# Nanobody variants against a Myxococcota acyl-CoA thioesterase

The nanobody covered a patch of strands and loops on an acyl-CoA thioesterase from Myxococcota. The surface combined several valines and a proline with serines, arginines and exposed backbone.

Target sequence: MFRYQRQVRFQEVDAAGLMFFPNFLVVCHEAMEDFFGELSGGYAGLIRGRGLGLPCVALESQFIAPLRHGDTFEVELSVSKLGSRSLQLSYRFVRGAELCATVHQTVVLTDLQRVVSAPMPEDVRELCARHLSPVGGAD

Starting binder: QLQLVESGGGLVQAGGSMRLSCAASGTISTYIMGWHRQAPGKQRELVAKILATHTNYDDSVKGRFTISRDNTKNTVYLQMNSLKVEDTAVYYCAALHVEEGYWFYWGQGTQVTVSS

Modelled complex:
């Protein structure tokens, strides 16, 4: 499981001081970029240096409790399915012991110029395998 | 098993427009969806494909054709503008298995005829 910690910022909340729902997805992307930071060249190296992207083809979320301006939270990122050309990623937003949101995401490893799926490179596969967490225990 | 059914074909004059639709029997969001065409006496050729918001087109149709999709309706579209006589063909909708990398599901096709 990969952990990404930060605080809710003023520009991320609505008029009631609650994190506006699209910003949960922005935070998921931040966590994913940091997760791939272990790769040589990081997330940017995957895209710019290797010509591979991770288009999102399915997304499912549950918003359980609000996150407020100034809250500190963690995103717990795990791999729920590791395919030959695709990944399922699970994101759990936790504030202390409280689960605030979940996001489940399917991405396809893709040569973006040609719009073709590509086999998972060995370094990406090894990183993802270390964070593989079966979905069957959730819910 | 995914079933694909095309509609919207027919006769159109050169310079005209036409929109093809492909209704799928199930979820298409995790497939590369595409349109192929086969003109008389020619081999079937890829015209356009889409994964998420990423698109790719054959050079002969760039700027004239637009592929799009509505995942909530499990439907793929091909908007064809500035049609030419050489666009006359049977148009097939297809779905590519992203894990396997080949066009696995095919529709029965819809005829597009462009008259001068």
């Amino acid at each position: 499981m990969f952990r990404y910690q930060r605080q809710v910022r003023f520009q991320e909340v609505d008029a009631a001081g609650l994190m506006f729902f699209p910003n949960f997805l922005v935070v998921c992307h931040e966590a994913m970029e940091d997760f791939f930071g272990e790769l040589s060249g990081g997330y940017a190296g995957l895209i710019r240096g290797r010509g591979l992207g991770l288009p999102c083809v399915a997304l499912e979320s549950q918003f359980i409790a609000p996150l407020r301006h100034g809250d500190t939270f963690e995103v717990e990122l795990s791999v729920s399915k590791l395919g030959s050309r695709s990944l399922q990623l699970s994101y759990r937003f936790v504030r202390g012991a409280e689960l605030c949101a979940t996001v489940h995401q399917t991405v396809v490893l893709t040569d973006l110029q040609r719009v073709v799926s590509a086999p998972m490179p060995e370094d990406v596969r090894e990183l993802c395998a270390r964070h593989l967490s079966p979905v069957g225990g959730a819910d | 098993q995914l079933q694909l059914v095309e509609s919207g074909g027919g006769l159109v004059q050169a310079g005209g427009s036409m929109r093809l639709s492909c209704a799928a029997s199930g979820t298409i969001s995790t497939y590369i969806m595409g349109w192929h065409r086969q003109a008389p006496g020619k081999q079937r050729e890829l015209v356009a494909k889409i994964l998420a918001t990423h698109t790719n087109y054959d050079d002969s149709v760039k700027g004239r054709f637009t592929i799009s999709r509505d995942n909530t309706k499990n439907t793929v579209y091909l908007q064809m503008n500035s049609l030419k006589v050489e666009d006359t063909a049977v148009y097939y909708c297809a779905a590519l298995h992203v894990e396997e990398g080949y066009w696995f599901y095919w529709g029965q096709g819809t005829q597009v005829t462009v008259s001068s």

All structures and effects on binding here were computed, and none was measured. Numbering runs sequentially along each chain, without an antibody scheme. Edited residues always belong to the binder. Each mutant was built from and compared with the reference, meaning the best design up to that point.

## Mutant 1: leucine in place of Gly101

Gly101, in CDR3, had no lasting contact with the target. Leucine left the nanobody a weaker predicted binder, so the starting design remained the reference. The mutant could not be placed reliably, leaving no contacts to explain the loss.

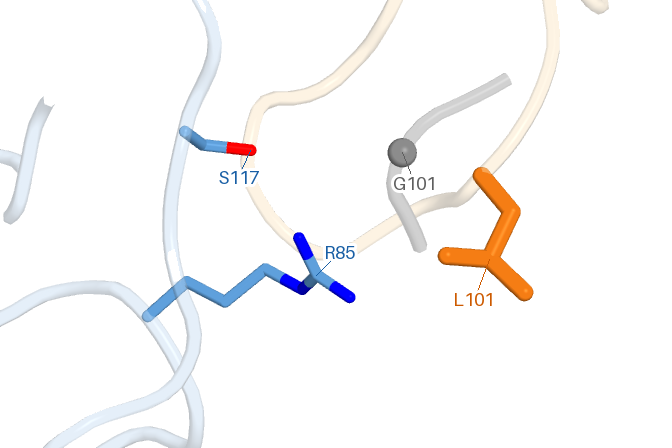
Leucine (orange) in place of Gly101 (gray), overlaid on the reference pose, with target Arg85 and Ser117 in blue. Each close-up shows one of several predicted models, with close polar atoms joined by dashes; the description keeps to bonds found in a majority of the models.

## Mutant 2: aspartate in place of Gly101

The same unengaged glycine received an acidic side chain. This raised predicted affinity greatly, and the mutant became the reference. Asp101 formed a salt bridge with target Arg85. Since leucine had hurt here, the benefit probably came from complementary charge more than from filling space.

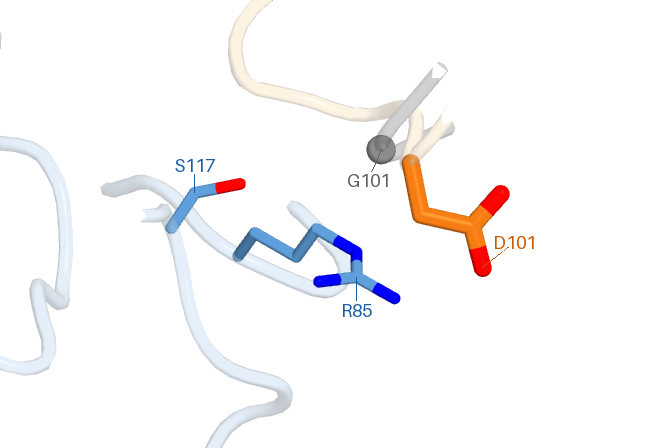
Aspartate in place of Gly101, with target Arg85 and Ser117.

## Mutant 3: glutamate in place of Lys49

Lys49, in CDR2, hydrogen-bonded to the backbone of target Arg114 and Val115 and rested against that valine. The glutamate variant was dropped, as it was predicted to bind far worse. Its placement was uncertain, but the chemistry suggests a reason: lysine can donate hydrogen bonds to backbone carbonyls, whereas a carboxylate cannot.

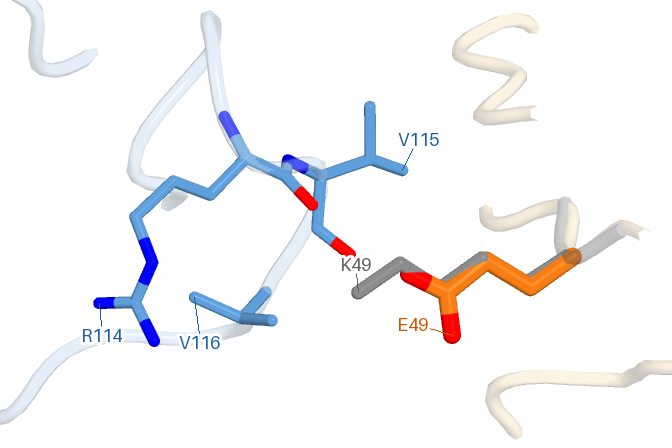
Glutamate in place of Lys49, overlaid on the reference pose, with target Arg114, Val115 and Val116.

## Mutant 4: tyrosine in place of both Asn56 and Glu99

Asn56, in CDR2, lay against target Val115. Glu99, in CDR3, nestled against the target loop from Gly83 to Arg85, hydrogen-bonding to the backbone of Ser84, Arg85 and Ser86 and to both serine side chains.

The pair severely impaired modelled binding and was discarded. No dependable pose emerged. Tyrosine probably could not reproduce the glutamate's bonds, although this mutant did not separate the edits.

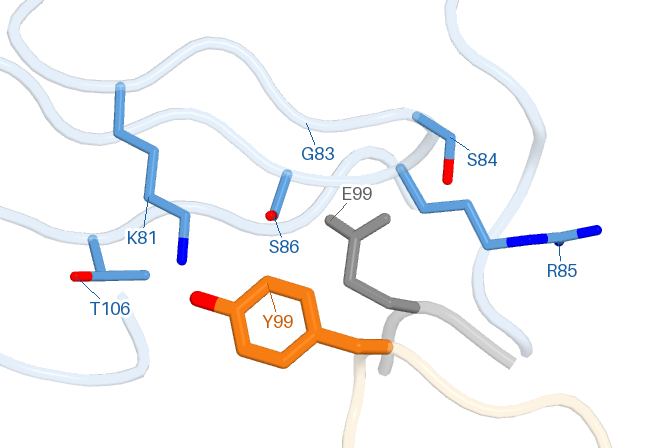
Tyrosine in place of Glu99, with target residues including Gly83, Ser84, Arg85 and Ser86.

## Mutant 5: glutamine in place of Leu51

Leu51, in CDR2, sat against target Val57 and Thr110. With glutamine, the modelled complex seemed much more loosely bound, and the reference stood. There was no trustworthy pose, but burying a polar amide against this largely nonpolar patch would plausibly be costly.

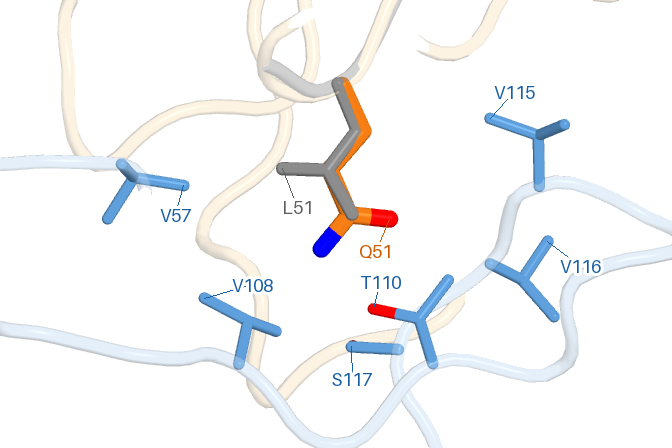
Glutamine in place of Leu51, overlaid on the reference pose, with target residues including Val57, Val108 and Thr110.

## Mutant 6: phenylalanine in place of Ile32, glutamate in place of Tyr102

Ile32, in CDR1, only grazed target Val115, Val116 and Ser117, while Tyr102, in CDR3, had no consistent partner. For predicted binding, the pair was beneficial, and both edits entered the reference.

Phe32 settled against all three target residues, while Glu102 remained unengaged. The larger ring may have closed a gap, but neither edit was tested alone.

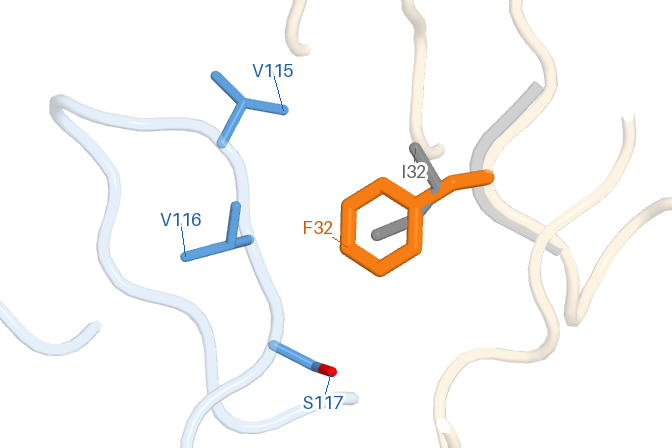
Phenylalanine in place of Ile32, with target Val115, Val116 and Ser117.

## Mutant 7: threonine in place of Ser29, glutamate in place of Lys49

Ser29, in CDR1, brushed target Val57 and Ala58, and Lys49 still bonded to the backbone of target Arg114 and Val115. The edits left a far weaker predicted binder and were not kept. Its position on the target was unresolved. Glu49 alone had caused a large loss in mutant 3, so this said little about Thr29.

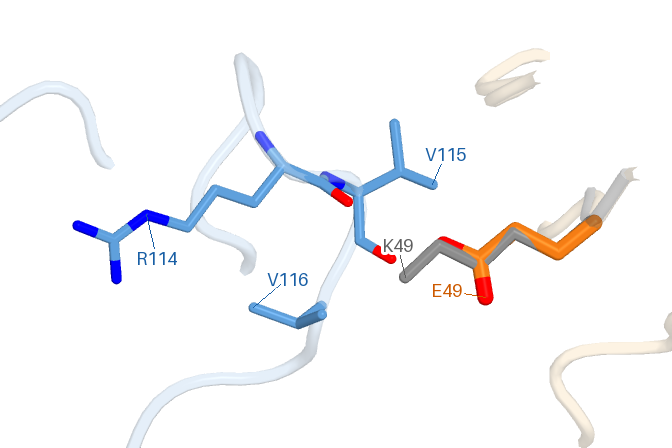
Glutamate in place of Lys49, superimposed on the reference pose beside target Arg114, Val115 and Val116.

## Mutant 8: leucine in place of Glu99, arginine in place of Asp101

Glu99 held its hydrogen bonds to target Ser84, Arg85 and Ser86, while Asp101 only skimmed Arg85 in this reference. The edits sharply lowered predicted affinity and were rejected.

The mutant had no reliable pose. Leucine's side chain cannot hydrogen-bond, and arginine could repel target Arg85, so either edit may have contributed.

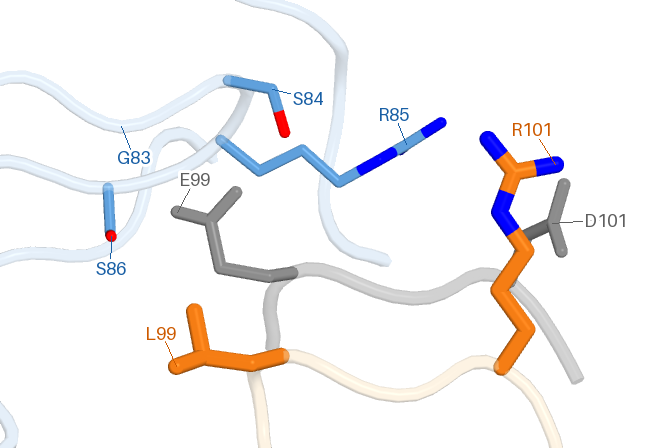
Leucine in place of Glu99 and arginine in place of Asp101, with target Gly83 through Ser86.

## Mutant 9: valine in place of Ala52, tryptophan in place of Glu100

Ala52, in CDR2, lightly touched target Pro55, Cys56 and Val57. Glu100, in CDR3, made marginal contact with target Arg85 and Ser117. This variant was one to drop, with much worse computed binding.

Val52 leaned on target Val57, and Trp100 found no steady partner. Binder Ser29 and Thr30 gained contacts with Val57, but Lys49 lost its bond to target Arg114, and Glu99 traded packing on target Ser84 for a backbone hydrogen bond. Added bulk may have shifted the binder, though these mixed changes did not clearly explain so large a loss.

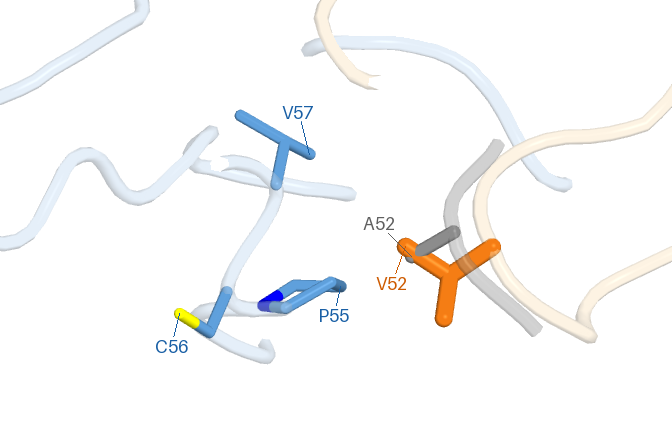
Valine in place of Ala52, with target Pro55, Cys56 and Val57.

## Mutant 10: tyrosine in place of Asn56, aspartate in place of Glu100

Asn56 rested on target Val115, and Glu100 grazed target Arg85 and Ser117. The pair hardly moved predicted binding, so the reference stayed.

Both new residues kept their predecessors' contacts. This apparent tolerance of Tyr56 suggests that Tyr99 was the main problem in mutant 4.

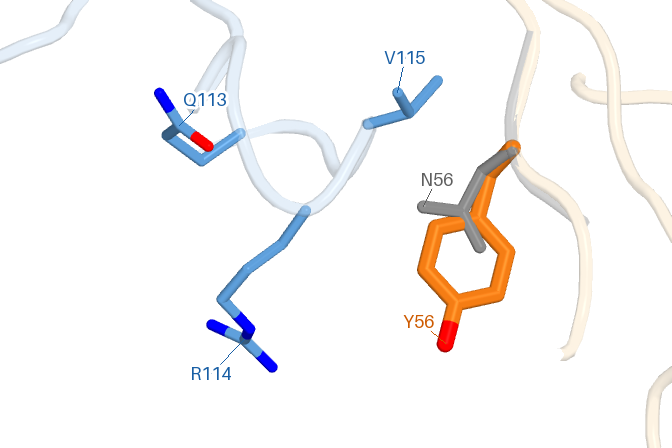
Tyrosine in place of Asn56, with target Gln113, Arg114 and Val115.

## Mutant 11: leucine in place of both Thr30 and His54

Thr30, in CDR1, just reached target Val57, while His54, in CDR2, lay against target Pro55 and Val115. With the two leucines, the modelled complex seemed more tightly bound, and this became the reference.

Leu30 now sat on target Thr106, and Leu54 kept the proline contact but not the valine. Nonpolar side chains may suit the threonine's methyl group and the proline ring, though the gain could not be assigned to either edit.

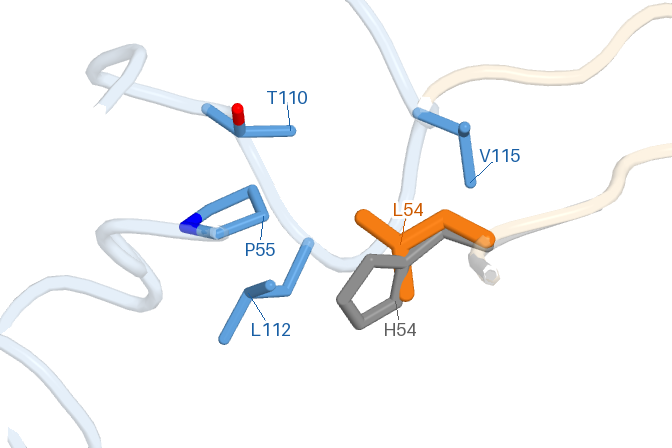
Leucine in place of His54, with target Pro55, Thr110, Leu112 and Val115.

## Mutant 12: tyrosine in place of Phe32, serine in place of Glu99

Phe32 covered target Val115 through Ser117, and Glu99 engaged target Gly83 through Ser86. For predicted binding, the pair was very harmful, and neither edit was retained. No convincing pose was found. Serine was probably too short, and lacked the charge, to replace glutamate, but Tyr32 may also have mattered.

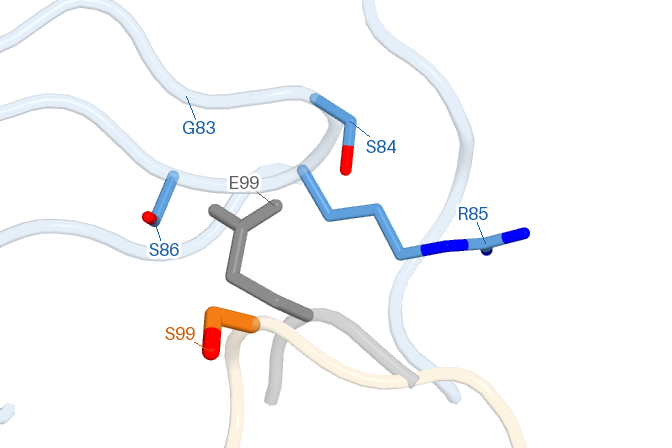
Serine in place of Glu99, with target Gly83 through Ser86.

## Mutant 13: tyrosine in place of Phe32, aspartate in place of Glu99

Phe32 and Glu99 began with the same contacts on those two target segments. These edits left a much weaker predicted binder, and the reference was unchanged.

Tyr32 touched target Val116 and Ser117 and bonded to the latter's backbone, but lost Val115, which binder Leu54 picked up. Asp99 kept the bonds to the target backbone and Ser86, yet lost the bond to Ser84's side chain and the packing on Ser84 and Arg85. Unlike serine, aspartate preserved a pose, so charge probably helped. Its shorter reach, the tyrosine's hydroxyl, or both could explain the loss.

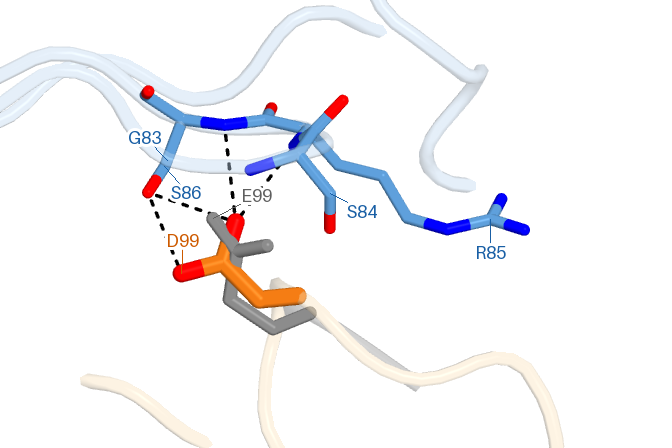
Aspartate in place of Glu99, with target Gly83 through Ser86.

## Mutant 14: glutamine in place of Val98, valine in place of Glu99

Val98, in CDR3, sat on target Val108 and bonded through its own backbone to target Ser117. Glu99 held target Ser84 through Ser86. The variant was dropped, with far poorer predicted binding and no reliable placement. Putting a polar group at a nonpolar contact, and the reverse next door, may have mismatched both sites.

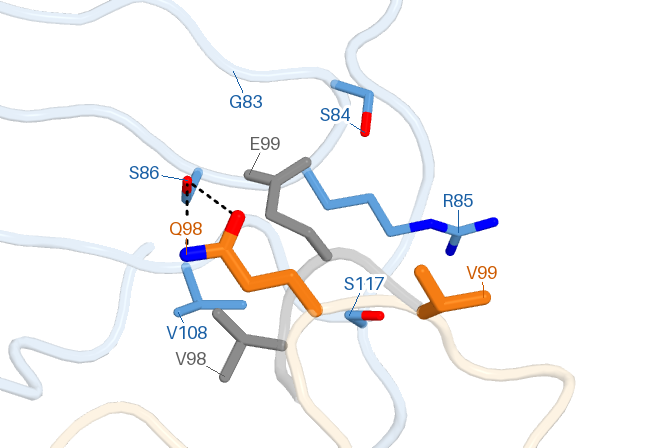
Glutamine in place of Val98 and valine in place of Glu99, with target Gly83 through Ser86, Val108 and Ser117.

## Mutant 15: tryptophan in place of Leu51

In this reference, Leu51 lay against target Val57 and Val108. Tryptophan greatly impaired computed binding and was not kept. The pose was uncertain, but the ring was probably too bulky. Together with mutant 5, this suggests that both size and polarity matter here.

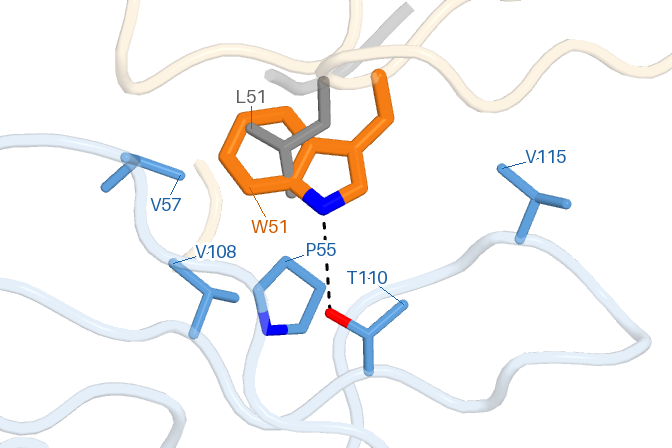
Tryptophan in place of Leu51, overlaid on the reference pose, with target residues including Val57, Val108 and Thr110.

## The best design and what this target wants

Mutant 11 was the best overall: QLQLVESGGGLVQAGGSMRLSCAASGTISLYFMGWHRQAPGKQRELVAKILATLTNYDDSVKGRFTISRDNTKNTVYLQMNSLKVEDTAVYYCAALHVEEDEWFYWGQGTQVTVSS

It carried Leu30, Phe32, Leu54, Asp101 and Glu102. It was predicted to bind far better than the start, with moderate confidence in the modelled interface.

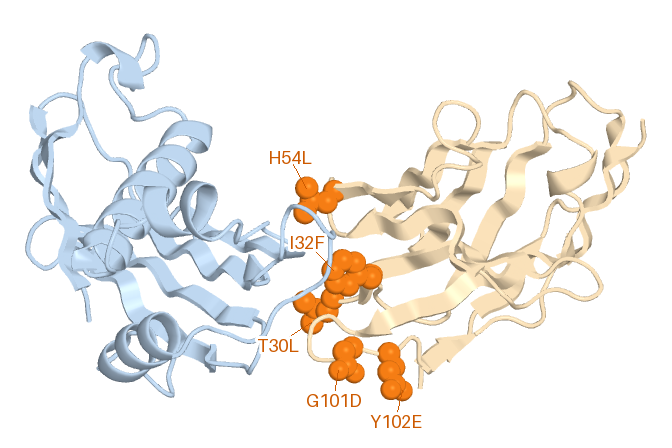
The final complex, with the target pale blue, the binder pale orange and side chains that differ from the start as orange spheres.

The predictions favor nonpolar packing held between two polar anchors. Binder Lys49 donates hydrogen bonds to the target backbone at Arg114 and Val115. Binder Glu99 grips target Ser84 through Ser86, supported by Asp101 pairing with target Arg85. Every mutant replacing Glu99 fared far worse, though each carried a second edit.

For packing, they favor a medium aliphatic side chain at binder position 51 and, on evidence from paired edits, Val98, Phe32 and leucines at 30 and 54. Position 56 appears more forgiving. They argue against an acid at 49, a polar or oversized residue at 51, leucine at 101, combined bulk at 52 and 100, and giving up the long carboxylate at 99.